Side-chain replacements in a nanobody against a dinitrogenase iron-molybdenum cofactor biosynthesis domain-containing protein

The target was a dinitrogenase iron-molybdenum cofactor biosynthesis domain-containing protein, or possibly one domain of it. The site consisted mainly of a loop and the helix following it. All structures and outcomes were computed rather than measured, with binding judged by scoring predicted interfaces.

Target sequence: MKVCIPIEGTMVSQHFGHTPEFLIVTIEDGKAVSRKVEKSPGHEPGLLPKLMASWGVTHVITGGLGRRALDMFEERNIRVISGVSGTADEALESFLGGKLVAGENMCDH

Starting nanobody: DVQLVESGGGLVQPGGSLRLSCAASESIISINPMAWYRQGPGEQRELVAVITTEGIPVYADSVKGRFTISRDNAKNMVYLLMSNLRPEDTAVYYCNRGWNAPWGQGTQVTVSS

This is the structural model for those sequences.
């Protein structure tokens, strides 16, 4: 399992497509076994979901994302948990504990 | 700071091919996704292709099937092989490790009959 969290500093980004960085976490047996911060290549329609898929991402935890990105994740069977706020570490711990609650997607109009 | 030097641009006819090169001053290519960008006349800079640290390429729709990004970690090089070039591909091409990292001078590609 591989989780992608768009981040601004230590905080979950509210804008998946415009985030400066991605936290990529590999989960094995319910444990984070590696973490890597990847710089965003920038925004280009449809490219970032393809990039996440190429990294083997299975889950995205974000504050918000656009409809096209959501559709492309769904087409690729990548689960999206949107409306998440707070630090990336808090979101990850809540996800691993089965307690992560999706909120309103602020970028979905 | 890492220096990135783009080269291999030039004048080419429509349907032609060019291979761009990106040389890094340090061993950053093996530990970062690397990307090619372009900026056409009067346009904003746009992302063209990304190659992951694992070597998996990802392309913008406008260049998919015509461009090939690759890397050579031993030489600290990233390449962009451009085929079937069109006038719309005319731009200054840049490589970088991310949008917010310092930019090189780029290399000019001009597609004209």
């Amino acid at each position: 399992m591989k989780v992608c969290i768009p981040i601004e500093g230590t905080m979950v980004s509210q804008h998946f497509g415009h985030t400066p960085e991605f936290l990529i976490v590999t989960i094995e047996d319910g444990k984070a076994v590696s973490r890597k911060v990847e710089k965003s290549p920038g925004h280009e329609p449809g490219l970032l979901p393809k990039l996440m898929a190429s990294w083997g991402v299975t889950h995205v935890i974000t504050g918000g994302l656009g409809r096209r990105a959501l559709d492309m994740f769904e087409e690729r069977n990548i689960r999206v948990i949107s409306g998440v706020s707070g630090t990336a570490d808090e979101a990850l711990e809540s996800f691993l504990g089965g307690k992560l609650v999706a909120g309103e997607n602020m970028c979905d109009h | 700071d890492v220096q990135l030097v783009e080269s291999g641009g030039g004048l080419v006819q429509p349907g032609g091919s060019l291979r761009l090169s990106c040389a890094a001053s340090e061993s950053i290519i093996s530990i970062n996704p690397m990307a090619w960008y372009r900026q056409g006349p009067g346009e904003q800079r746009e992302l063209v292709a990304v190659i992951t640290t694992e070597g998996i390429p990802v392309y913008a729709d406008s260049v998919k099937g015509r461009f090939t990004i690759s890397r050579d970690n031993a030489k600290n090089m990233v390449y962009l092989l451009m085929s079937n070039l069109r006038p719309e591909d005319t731009a200054v091409y840049y490589c970088n490790r991310g949008w917010n990292a310092p930019w090189g001078q780029g290399t000019q590609v001009t597609v004209s009959s």

Numbering was sequential along each chain. In the starting model, binder Tyr37, Leu47 and Val50 gathered around Pro41 in the target loop, while CDR2 lay against the helix from Leu47 to Trp55. Binder Asp61 formed salt bridges with target Lys50 and Arg68.

Trial 1 combined Y59N in CDR2 with R97I in CDR3. The Tyr59 backbone had hydrogen-bonded to target Lys50, and Arg97 had grazed target Lys39. The variant scored below the starting design. It could not be placed reliably on the target, and neither replacement could be singled out.

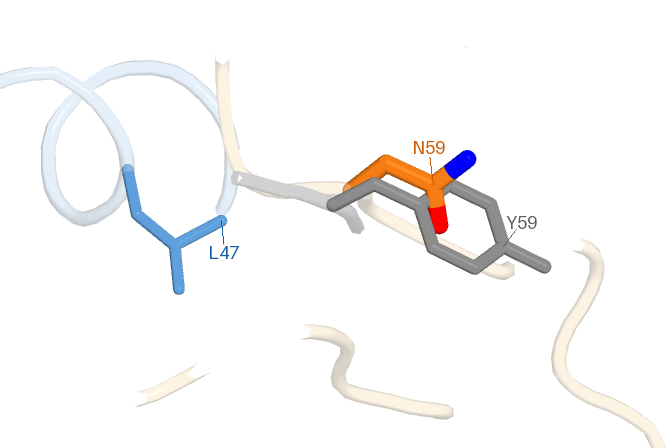
Y59N near target Leu47, with the old side chain gray, the new one orange and target residues blue. Each close-up shows one of several predicted models, with close polar atoms joined by dashes; the discussion ignores those that don't recur across predictions.

Trial 2 made two CDR2 replacements, V50H and Y59Q, where Val50 had rested on target Pro41 and the Tyr59 backbone had bonded to target Lys50. Predicted binding was weaker, with no dependable pose. A larger, polar histidine may fit poorly against proline, although its effect was not isolated.

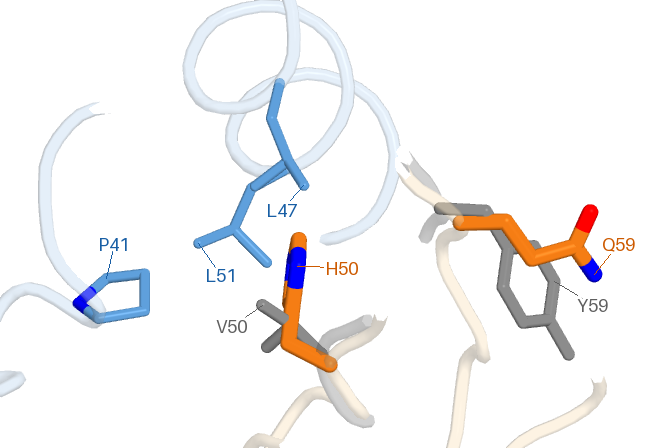
V50H and Y59Q laid onto the earlier design's pose, with target Pro41, Leu47 and Leu51.

Trial 3 introduced G98K at a CDR3 glycine that had lightly touched target Ser40 and Pro41. The replacement was predicted to destabilize the complex. The binding geometry was uncertain, but a positive charge near target Lys39 may have been unfavorable.

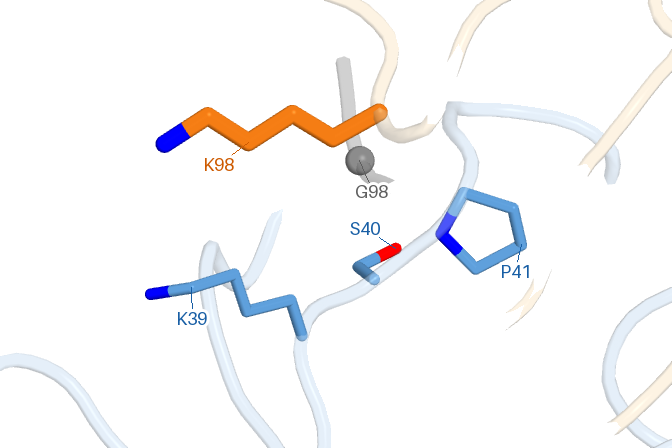
G98K with target Lys39, Ser40 and Pro41.

Trial 4 paired T53E in CDR2 with G98Q. Thr53 had made only marginal contact with target Lys36, as had Gly98 with target Ser40 and Pro41. This pair scored below the start, and no reliable pose was available to explain why.

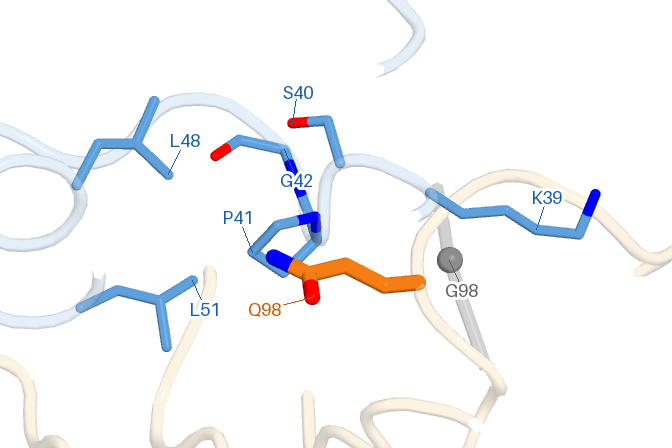
G98Q laid onto the earlier design's pose, with target Lys39 to Gly42, Leu48 and Leu51.

Trial 5 tested N100D in CDR3, where the asparagine had just reached target Pro20. The variant was predicted to bind more weakly. It added a negative charge with little change in shape, but its placement was too uncertain to reveal a cause.

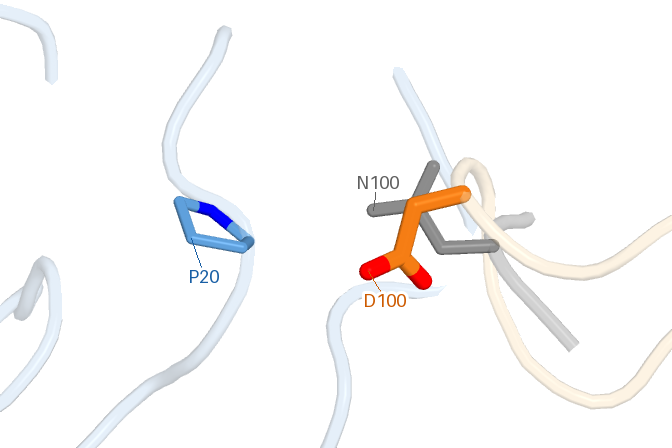
N100D beside target Pro20.

Trial 6 made W99F in CDR3, where the Trp99 backbone had hydrogen-bonded to that of target Ser40. The smaller aromatic residue scored below the original. No trustworthy pose emerged, leaving the fate of that bond unknown.

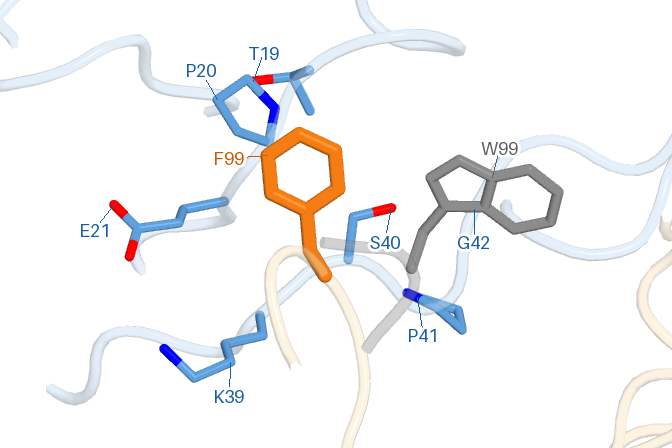
W99F laid onto the earlier design's pose, with target Thr19 to Glu21 and Lys39 to Gly42.

Trial 7 introduced P33M in CDR1, where proline had only brushed target Glu38 and Trp55. The replacement was predicted to stabilize the complex, and the variant became the best design so far. Met33 packed against target Pro41 and Trp55, suggesting that its long, flexible side chain reached nonpolar surface that proline could not. Binder Asn32 gained packing and a hydrogen bond with target Glu38, and Val50 reached target Leu47, while the Tyr59 bond to target Lys50 was lost.

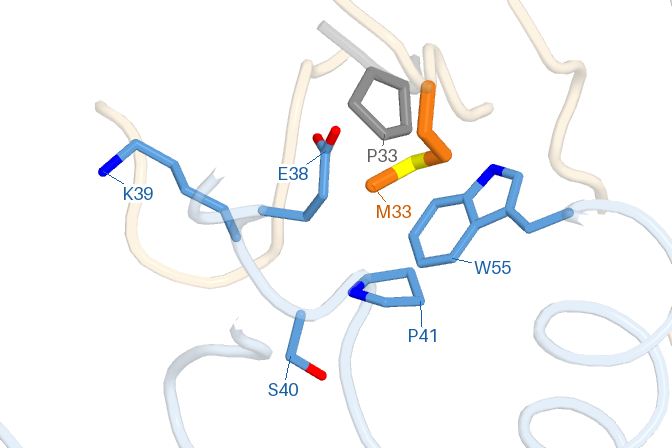
P33M with target Glu38 to Pro41 and Trp55.

Trial 8 added W99P to that design, in which Trp99 had bonded to the target Ser40 backbone and lain against Gly42. The variant scored far above its parent and was carried forward. Pro99 sat against target Pro41 and Gly42, Met33 also reached target Leu51, and the Tyr59 bond returned, although Asn32 lost its contacts with target Glu38. The compact, rigid ring probably helped CDR3 fit the target loop.

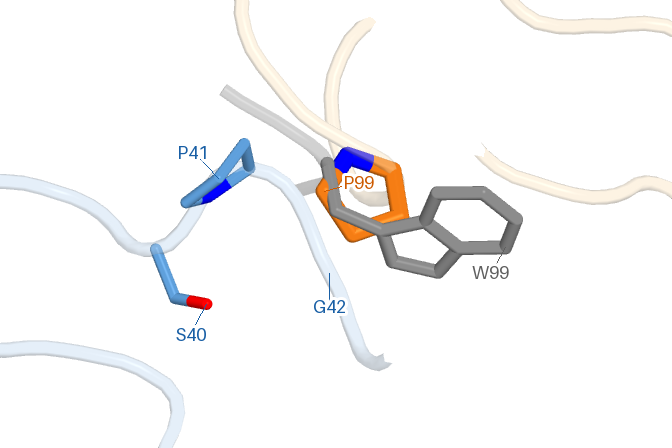
W99P with target Ser40, Pro41 and Gly42.

Trial 9 combined M33Q with N100S. Met33 had covered target Pro41, Leu51 and Trp55, whereas Asn100 had no consistent partner. Predicted binding was weaker than for the best design so far. Gln33 exchanged that packing for a hydrogen bond to the target Lys39 backbone, and Ser100 made no lasting contact. Lost nonpolar packing was the likelier cause, though the replacements were not separated.

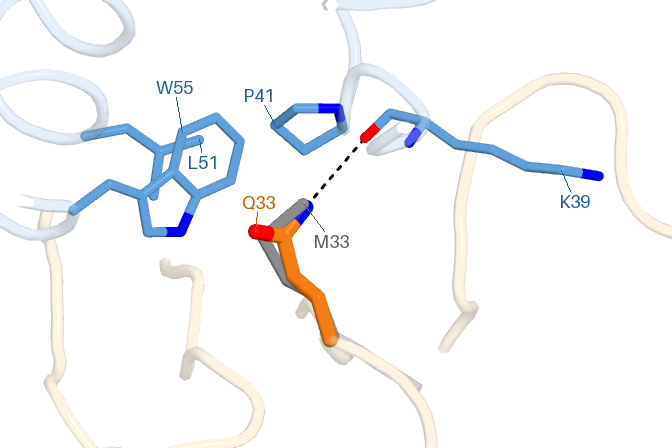
M33Q with target Lys39, Pro41, Leu51 and Trp55.

Trial 10 tested I56R in CDR2, where isoleucine had leaned on target Ser54. It scored below the best design so far. Arg56 hydrogen-bonded to the Ser54 backbone, and binder Asn32 and Thr52 gained contacts with target Glu38 and Trp55, respectively. However, Met33 lost its packing against target Leu51 and Trp55, which may have outweighed those gains.

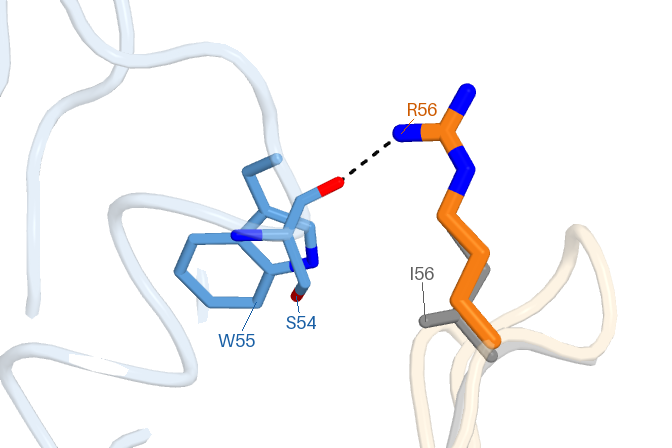
I56R with target Ser54 and Trp55.

Trial 11 revisited G98K, now alongside Met33 and Pro99, with the glycine only skimming target Ser40. The complex was predicted to be less stable. Lys98 lay against target Lys39, suggesting repulsion between the positive charges.

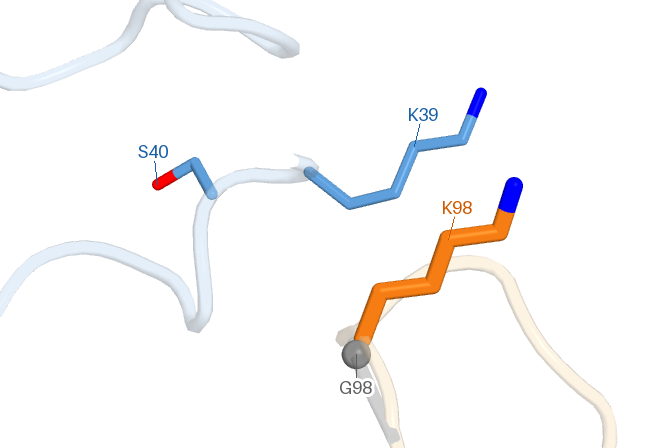
G98K with target Lys39 and Ser40.

Trial 12 made V58T in CDR2, where valine had nestled among target Leu47, Lys50 and Leu51. The variant was predicted to bind far more weakly. Thr58 kept the first two contacts but lost Leu51. Because the two side chains are similar in size, the penalty probably came from putting a hydroxyl in place of a methyl against a nonpolar helix face.

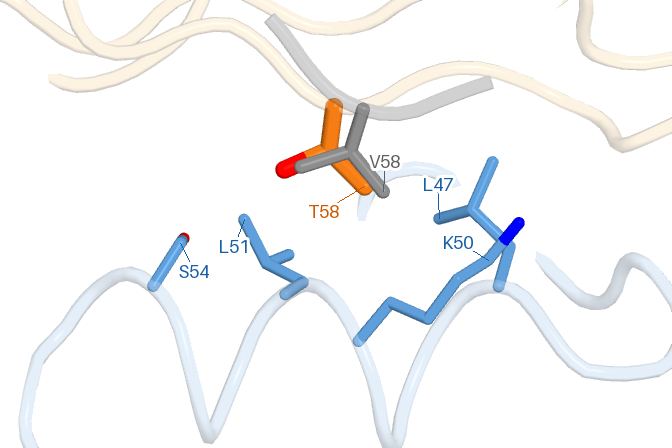
V58T with target Leu47, Lys50, Leu51 and Ser54.

Trial 13 paired I31K in CDR1 with G98D. Ile31 had no persistent target contact, and Gly98 had only grazed target Ser40. The variant scored above the best design so far, and both replacements were kept. Asp98 packed against target Lys39, Lys31 found no steady partner, and Pro99 lost contact with target Gly42. Charge attraction to Lys39 would fit the opposite result for lysine at position 98, but no salt bridge was seen and I31K may have contributed.

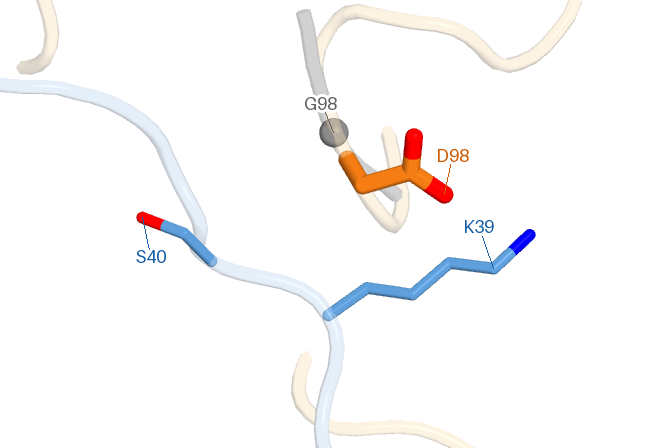
G98D with target Lys39 and Ser40.

Trial 14 introduced P99F into this new design, where Pro99 had rested on target Pro41. The replacement was predicted to destabilize the complex greatly, and the nanobody could no longer be positioned with confidence. Added bulk or the loss of proline's backbone constraint may have been responsible.

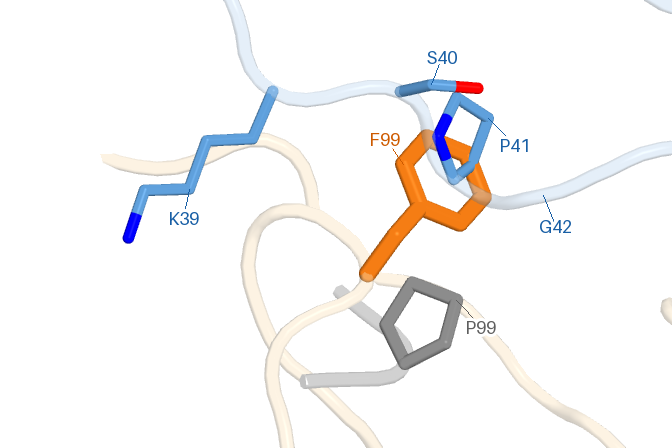
P99F laid onto the earlier design's pose, with target Lys39 to Gly42.

Trial 15 tested P99D at the same contact with target Pro41. It scored far below the best design so far. Asp99 touched both Pro41 and Gly42 of the target, so lost contact did not explain the result. A more flexible CDR3 or a partly buried charge might have.

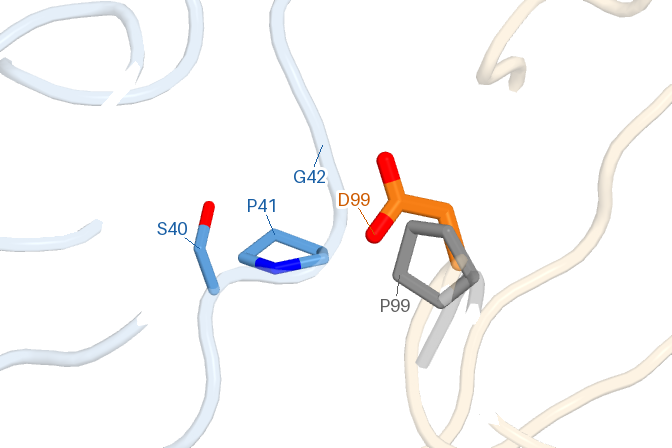
P99D with target Ser40, Pro41 and Gly42.

Trial 16 combined V50A with Y59I. Val50 had packed against target Pro41 and Leu47, and the Tyr59 backbone had bonded to target Lys50. The pair was predicted to weaken binding. Ile59 preserved the backbone bond, whereas Ala50 made no stable contact, pointing tentatively to position 50.

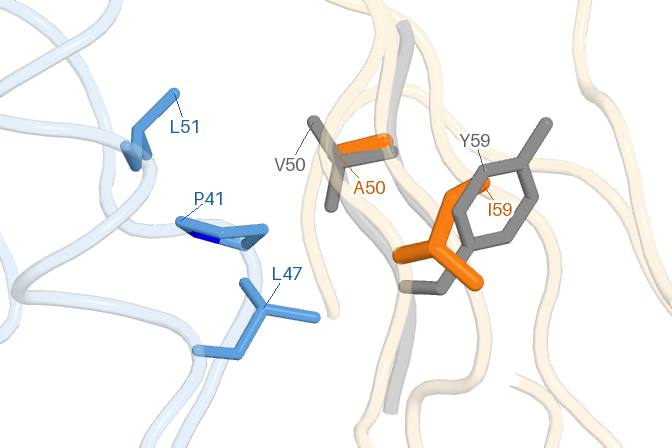
V50A and Y59I with target Pro41, Leu47 and Leu51.

Trial 17 made V50A alone, shortening the side chain that had met target Pro41 and Leu47. The variant scored below the best design so far. Ala50 again lacked steady contacts, and new packing of binder Leu47 on target Gly42 apparently did not compensate. Alanine was probably too small to fill the space.

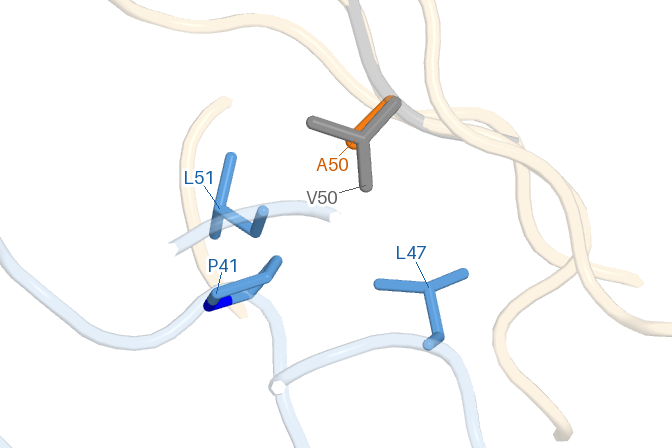
V50A with target Pro41, Leu47 and Leu51.

The best design overall came from trial 13 and carried I31K, P33M, G98D and W99P. It scored far above the start, and its interface was predicted with confidence.

Final nanobody: DVQLVESGGGLVQPGGSLRLSCAASESIISKNMMAWYRQGPGEQRELVAVITTEGIPVYADSVKGRFTISRDNAKNMVYLLMSNLRPEDTAVYYCNRDPNAPWGQGTQVTVSS

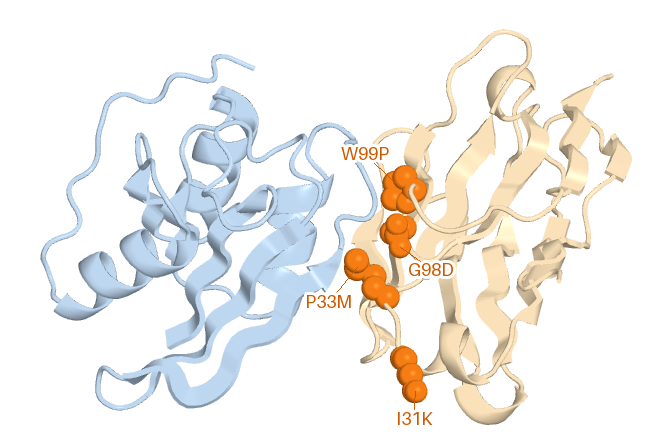
The final complex, with the target pale blue, the binder pale orange and side chains that differ from the start as orange spheres.

Overall, the predictions favored a close, largely nonpolar fit around target Pro41, supplied by binder Met33, Tyr37, Leu47, Val50 and Pro99, with Tyr37 also hydrogen-bonding to the Pro41 backbone. They favored a long hydrophobic side chain at position 33, proline at 99, and valine at 50 and 58, with Val58 and Ile56 lying along the target helix. The Asp61 salt bridges to target Lys50 and Arg68 and the Tyr59 backbone bond to Lys50 provided polar contacts, though their contributions were not isolated. An acidic residue at 98 appeared to suit target Lys39, but was tested only together with I31K. The predictions disfavored polar replacements at 33, 56 and 58, a shorter side chain at 50, a positive charge at 98, and aromatic or acidic residues in place of Pro99.